Designing a minibinder against a ParE-like toxin domain

The surface covered by the binder ran from a short helix, along an exposed strand, to a loop bearing valine, arginine and glycines. It belonged to a ParE-like toxin domain-containing protein from Burkholderiaceae. All structures and binding outcomes here were computed, with no measured affinities behind them.

Target sequence: MQQGSEVVRCRKASSRGDTVGAAAERARLKASVAGAAIDLSAAAHLPAVLRRALKVLKRLEEGAHPLSLGAQILVRRGGDFSVPIGYSYRLLVDACTLRPTLFISHETYNGLV

Starting binder, 63 residues: MSEEDQRKARAIVERLLAQMTPAGRRAFERRLRREGVTIEDLIRDQKLLERRVLVMWEIKRAN

Co-folded model of the target and the binder:
Amino acid sequence: MQQGSEVVRCRKASSRGDTVGAAAERARLKASVAGAAIDLSAAAHLPAVLRRALKVLKRLEEGAHPLSLGAQILVRRGGDFSVPIGYSYRLLVDACTLRPTLFISHETYNGLV
Amino acid sequence: MSEEDQRKARAIVERLLAQMTPAGRRAFERRLRREGVTIEDLIRDQKLLERRVLVMWEIKRAN
């Protein structure tokens, strides 16, 4: 019963670690998204956008001001802040509490302003 | 900026100034004078306002 030992060794050694590492990274990202202060589902299929959003949320939790994170002031929304997340998403922050309130696509954002 | 937007920007600036202590407000106004910037400039120019809101926040935290 000596089947596949040579083939198994060559094929599995080179690629299995990368596959397992990617799966572990996606699981960590999914857990972080589930624990986030606001719903990030608008970018559920975009890991790079999710990672950027989580980084900004962490900076806000640590006390960073939204303007230090590249925000714009929304004059027409009482001075709330809009932090760009990539080119296509926005993270809204309340002017008074400085807490994140909403994570939305740029298309949805344009309908609000 | 439209006249309506300037009215809204003025309300934002006035709220932020009202949240500062008198000493904090004087410190902020001194910085504006040093830089040749007026409160009216902040109301008319959103980019100037954004740069100065962060300064106001830092002064507020220090006091």
């Amino acid at each position: 019963m000596q089947q596949g030992s040579e083939v198994v060794r060559c094929r599995k050694a080179s690629s299995r670690g990368d596959t397992v590492g990617a799966a572990a990274e996606r699981a960590r990202l999914k857990a972080s998204v589930a624990g986030a202060a606001i719903d990030l589902s608008a970018a559920a299929h975009l890991p790079a956008v999710l990672r950027r959003a989580l980084k900004v949320l962490k900076r806000l939790e640590e006390g960073a001001h939204p303007l230090s994170l590249g925000a714009q002031i929304l004059v027409r929304r009482g001075g709330d802040f809009s932090v760009p997340i990539g080119y296509s998403y926005r993270l809204l922050v309340d002017a008074c509490t400085l807490r994140p309130t909403l994570f939305i696509s740029h298309e949805t954002y344009n309908g609000l302003v | 900026m439209s006249e309506e937007d300037q009215r809204k920007a003025r309300a934002i600036v006035e709220r932020l100034l009202a949240q500062m202590t008198p000493a904090g407000r004087r410190a902020f106004e001194r910085r504006l004078r040093r830089e040749g910037v007026t409160i009216e400039d902040l109301i008319r120019d959103q980019k100037l306002l954004e740069r100065r809101v962060l300064v106001m926040w830092e002064i507020k935290r220090a006091n």

From the binder's first helix, Asp5 formed a salt bridge with target Arg76, Ile12 rested against Val75, Gly78 and Gly79, and Arg15 hydrogen-bonded to the Gly78 backbone. From its fourth helix, Gln46 and Glu50 hydrogen-bonded to the backbone of target Ile73, while Leu49, Val53, Leu54 and Trp57 covered Ile73, Leu67, Ser68 and His65. Each step made several substitutions in the parent, the best design up to that point. Substitutions always refer to the binder.

The first step combined Asp5 to Asn, Lys8 to Gln, Arg15 to Lys and Leu49 to Tyr, and predicted binding was greatly reduced. The variant could not be placed reliably. Asn lacks the charge that paired with target Arg76, and Tyr may have crowded target Ile73.

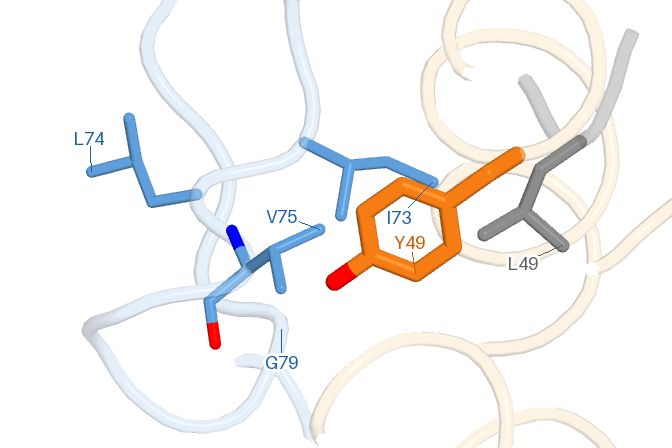
Leu49 to Tyr overlaid on the parent's pose near Ile73 and Val75, with the old side chain gray, the new one orange and target residues blue. Each close-up shows one of several predicted models, with close polar atoms joined by dashes; the text follows the consensus of the predictions, so the two can differ.

Lys8 to Gln, Ile12 to Tyr and Trp57 to Met gave a large predicted loss. No dependable pose emerged. Ile12 had lain against target glycines, where a helix can approach closely, so an aromatic ring may have been too bulky.

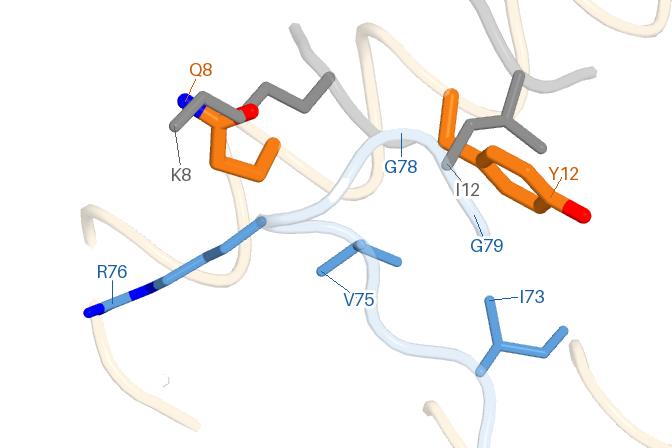
Ile12 to Tyr and Lys8 to Gln near target Val75, Arg76, Gly78 and Gly79.

Asp5 to Glu, Arg34 to Glu and Trp57 to Tyr were expected to reduce affinity sharply. The binder shifted, and Glu5 did not keep the salt bridge to target Arg76. Tyr57 still met target His65, but Leu54 no longer did. Position 34 stayed outside the interface.

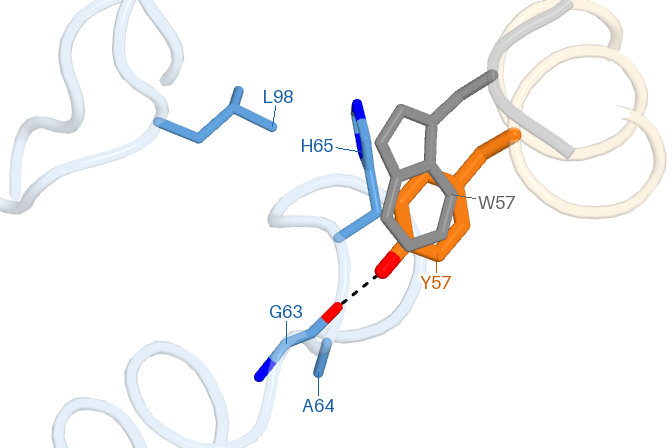
Trp57 to Tyr beside target His65 and Leu98.

With Arg15 to Ala, Leu49 to Lys and Leu54 to Tyr, predicted binding fell steeply. The pose was uncertain. Ala cannot supply Arg15's hydrogen bond to target Gly78, and Lys would put a charge where leucine had covered the nonpolar target Ile73.

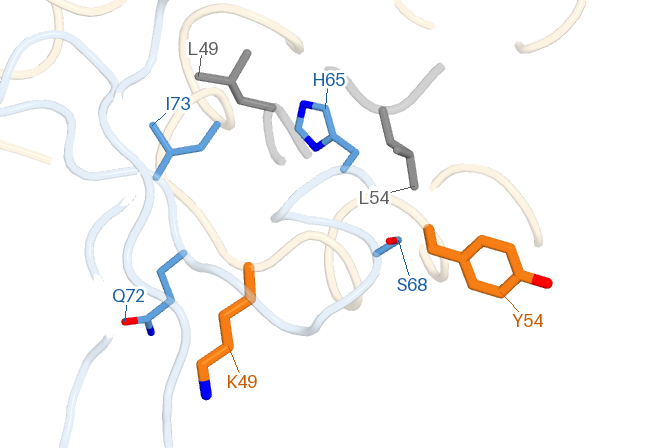
Leu54 to Tyr and Leu49 to Lys on the parent's pose, near target His65, Ser68 and Ile73.

Next came Lys8 to Met, Ala9 to Asn, Ile12 to Val and Trp57 to Tyr, for a large predicted loss. No reliable complex resulted. Smaller side chains at 12 and 57 may have loosened both ends of the interface, at target Val75 and His65.

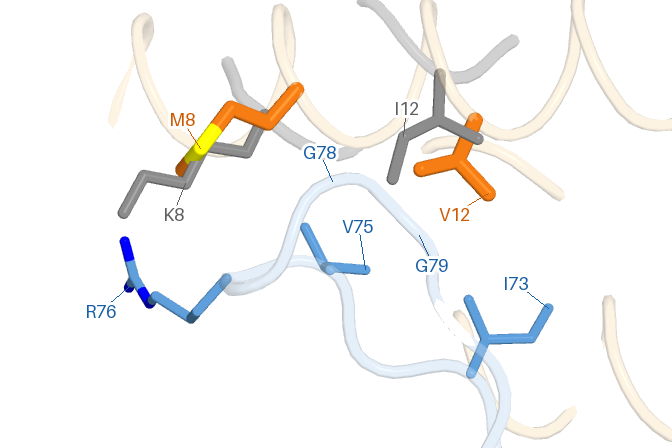
Ile12 to Val and Lys8 to Met near target Val75, Arg76 and Gly79.

Asp5 to Glu, Lys47 to Tyr, Glu50 to Leu and Val53 to Tyr greatly reduced predicted binding. The binder's position was unresolved. Leucine's side chain cannot replace Glu50's hydrogen bond to the target Ile73 backbone, and Tyr53 may not have fitted against target Leu67 and Ile73.

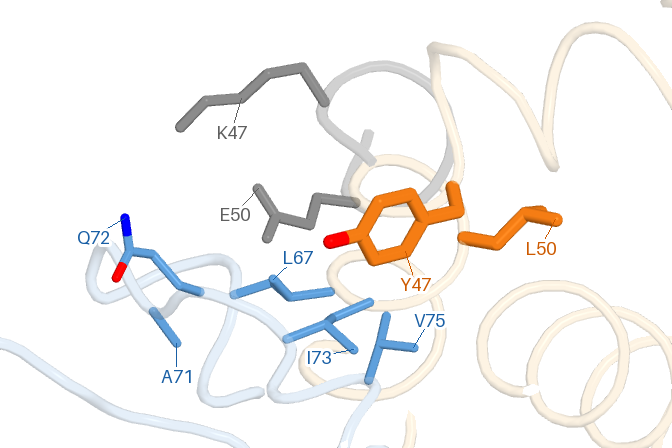
Glu50 to Leu and Lys47 to Tyr on the parent's pose, near target Leu67, Gln72 and Ile73.

Glu3 to Leu, Lys8 to Leu, Ile43 to Val and Glu50 to Asp improved predicted binding. Lys8 had only grazed target Val75 and Arg76, whereas Leu8 settled against both, as suits a nonpolar side chain beside valine and arginine's hydrocarbon stem. The shorter Asp50 gave up packing against target Ile73 but kept the backbone hydrogen bond and the contacts with Leu67 and Gln72. Binder Met1 and Asp5 also reached Val75, and Leu54 reached Leu67. Positions 3 and 43 made no lasting contact. No single substitution could be credited, and all four passed into the new parent.

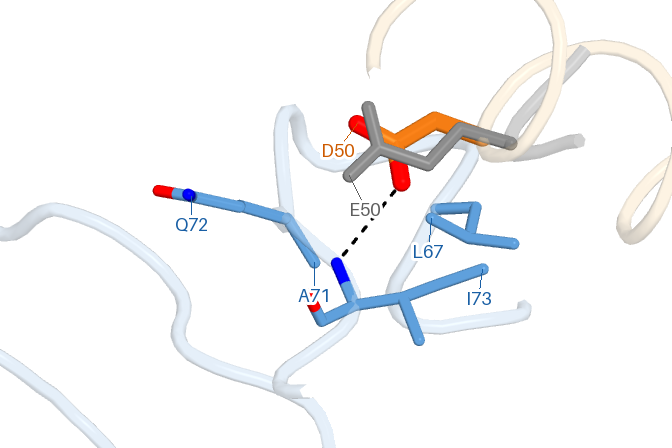
Glu50 to Asp beside target Leu67, Gln72 and Ile73.

Asp5 to Glu, Arg7 to Glu and Leu8 to Ala brought a predicted loss. This time Glu5 kept the salt bridge, while Ala8 touched target Val75 but fell short of Arg76. Position 7 made no lasting contact, so thinner packing at 8 was a plausible cause.

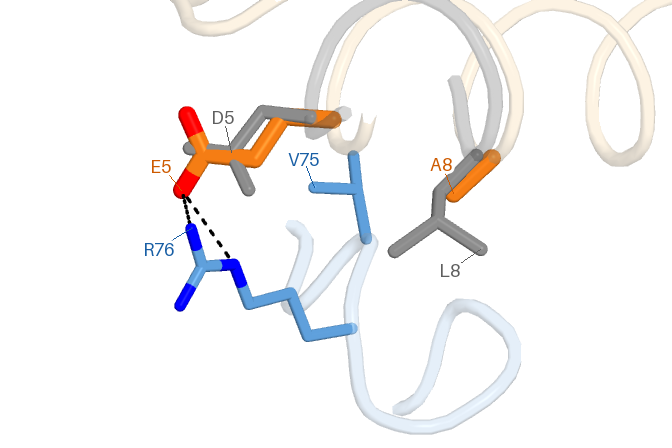
Asp5 to Glu and Leu8 to Ala beside target Val75 and Arg76.

Arg15 to Val, Gln46 to Glu and Val53 to Trp were expected to reduce affinity severely. The variant found no convincing placement. Val lacks arginine's hydrogen-bond donors, Glu lacks the amide with which Gln46 could engage the target Ile73 backbone, and Trp needs far more room than Val53 had occupied.

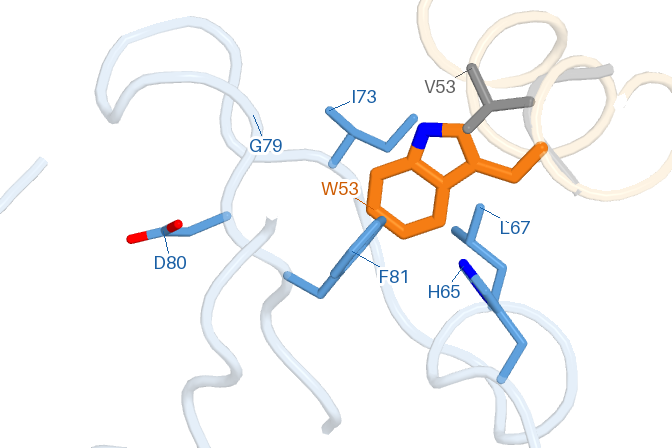
Val53 to Trp on the parent's pose, near target His65, Leu67 and Ile73.

After Asp5 to Ser, Ala9 to Met, Gln46 to Arg and Asp50 to Gln, predicted binding was much reduced. Met9 gained contact with target Val75, and Gln50 kept its hydrogen bond. However, Ser5 offered target Arg76 only a hydrogen bond in place of a salt bridge, and Arg46 leaned on Ile73 and Val75 without bonding to the backbone. Binder Met1 also left Val75, and Val53 left Ile73. The added packing apparently did not compensate.

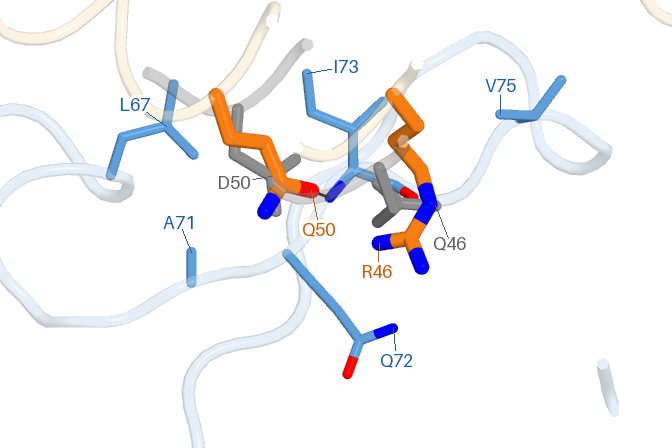
Asp50 to Gln and Gln46 to Arg near target Gln72, Ile73 and Val75.

Ser2 to Asp, Leu8 to Val and Ile12 to Val produced a large predicted loss. No pose could be trusted. Both valines shortened side chains that had enclosed target Val75, and valine also favors helices less than leucine does.

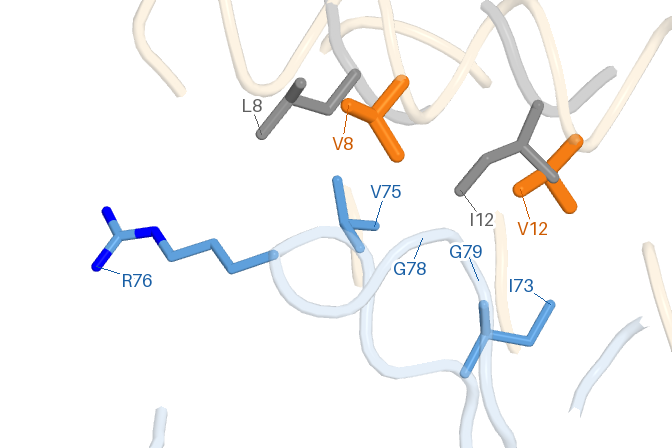
Ile12 to Val and Leu8 to Val near target Val75, Arg76 and Gly79.

For Met1 to Leu, Gln46 to Thr and Asp50 to Met, the predicted loss was severe. The binder's placement was again doubtful. Both hydrogen bonds to the target Ile73 backbone were at stake, since Thr is shorter than Gln and Met is largely nonpolar.

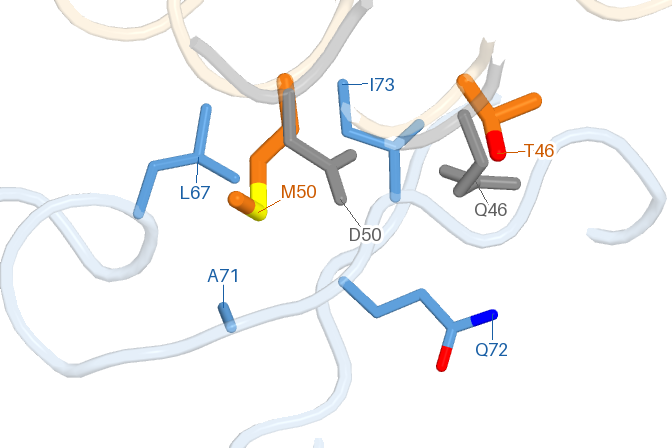
Asp50 to Met and Gln46 to Thr on the parent's pose, near target Gln72 and Ile73.

Ile12 to Asn, Gln46 to Thr, Asp50 to Ile and Val53 to Phe strongly reduced predicted binding. The complex was poorly defined. These substitutions probably mismatched the surface, putting a polar group by target Val75 and a nonpolar one where Asp50 had bonded to the Ile73 backbone.

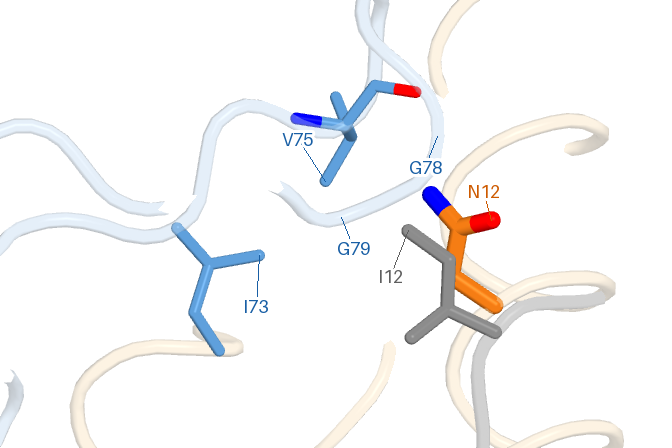
Ile12 to Asn on the parent's pose, near target Val75, Gly78 and Gly79.

Met1 to Phe, Asp50 to Glu and Leu54 to Glu led to a large predicted loss. Phe1 still touched target Val75, and Glu50 made the contacts it had in the starting design. Glu54 kept target Leu67 but lost His65 and Ser68, suggesting that a charged side chain covered this patch poorly.

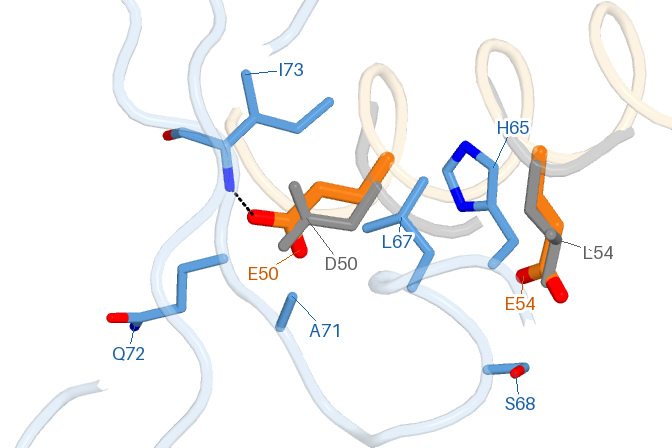
Asp50 to Glu and Leu54 to Glu near target His65, Leu67, Ser68 and Ile73.

Glu29 to Ala, Glu35 to Asp and Arg52 to Tyr were expected to enhance affinity. None of these positions had a lasting target contact before or after, so the contacts did not explain the gain. An effect on the binder's own fold was possible. This variant became the parent.

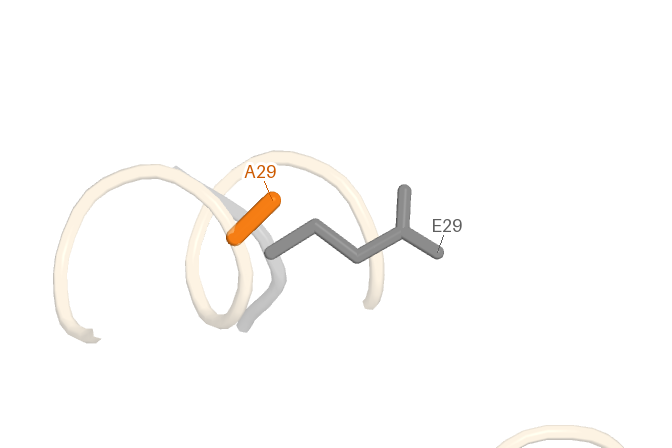
Glu29 to Ala, with no target residue near enough to be drawn.

With Ser2 to Gln, Asp50 to Gln and Leu54 to Arg, predicted binding dropped sharply. Gln50 preserved the backbone hydrogen bond, but Arg54 retained only target Ser68, losing His65 and Leu67. Binder Gln46 also slipped from target Gln72, and position 2 lost its faint contact with Arg76. Either charge at 54 had now accompanied poorer coverage.

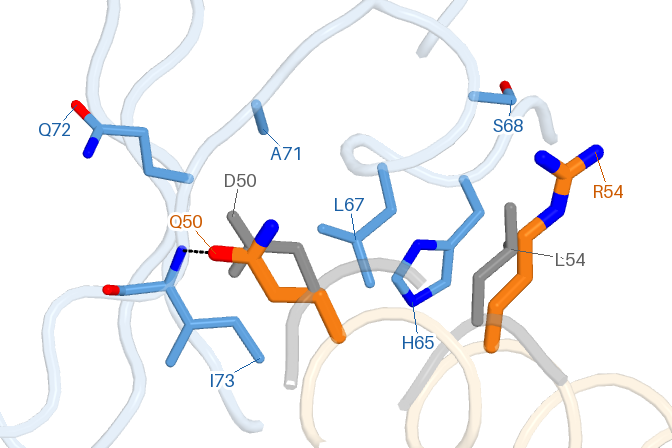
Asp50 to Gln and Leu54 to Arg near target His65, Leu67, Ser68 and Ile73.

Asp5 to Gln, Leu49 to Met, Asp50 to Glu and Leu54 to Asp gave a steep predicted loss. The binder adopted a different pose. Gln5 bonded to the target Ile73 backbone instead of pairing with Arg76, Met49 moved to Leu67, and Glu50 to Ser68 and Gly70. Asp54 found a salt bridge with target Arg59, which apparently could not replace the original arrangement.

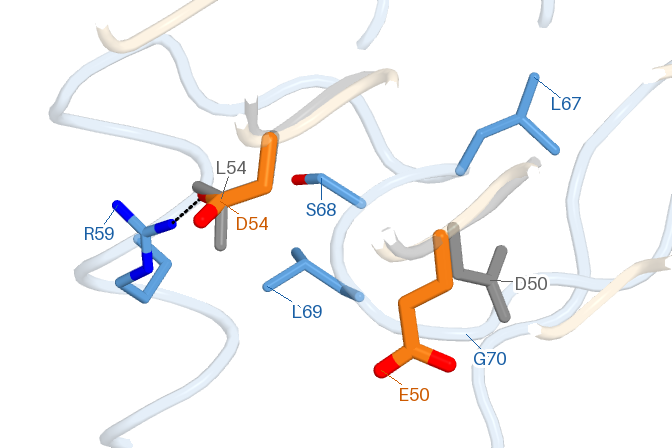
Asp50 to Glu and Leu54 to Asp near target Arg59, Ser68 and Gly70, with the parent overlaid on the new pose.

Leu8 to Ile, Ile12 to Lys and Asp50 to Glu were expected to reduce affinity greatly. No credible pose was found. Glu50 had been compatible with the starting pose, making the charge at 12, against target Val75 and Gly79, a likelier culprit, although Ile8 may have contributed.

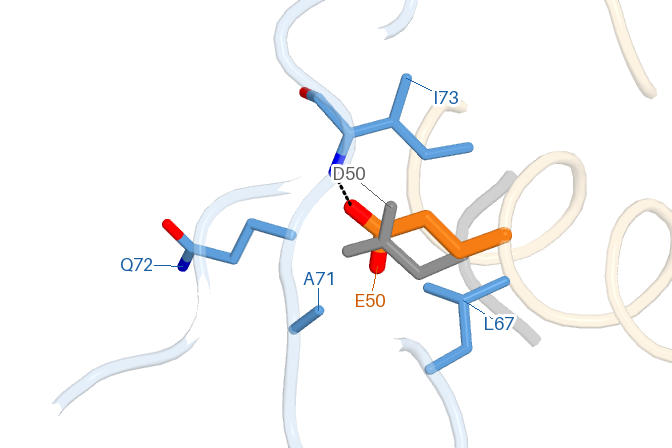
Asp50 to Glu beside target Leu67, Gln72 and Ile73.

The best design overall carried Glu3 to Leu, Lys8 to Leu, Glu29 to Ala, Glu35 to Asp, Ile43 to Val, Glu50 to Asp and Arg52 to Tyr. Its predicted binding was greatly improved over the start, and its interface was modelled with confidence.

Final binder: MSLEDQRLARAIVERLLAQMTPAGRRAFARRLRRDGVTIEDLVRDQKLLDRYVLVMWEIKRAN

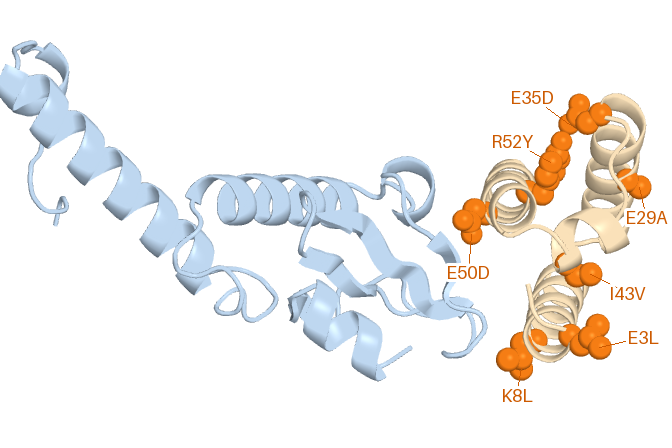
The final complex, with the target pale blue, the binder pale orange and side chains that differ from the start as orange spheres.

Because substitutions always came in groups, preferences at individual positions remain inferences. On the first helix, the predictions favor Asp5 paired with target Arg76, and nonpolar Leu8 and Ile12, joined by Met1, around target Val75. On the fourth, they favor Gln46 and Asp50 hydrogen-bonding to the target Ile73 backbone, with Leu49 and a compact Val53 over Ile73, and Leu54 and Trp57 covering the region of target His65, Leu67 and Ser68. They disfavor removing the charge at 5, shrinking 8 or 57, replacing Ile12 or Gln46, and placing nonpolar side chains at 50, aromatic rings at 53, or charges at 49 or 54.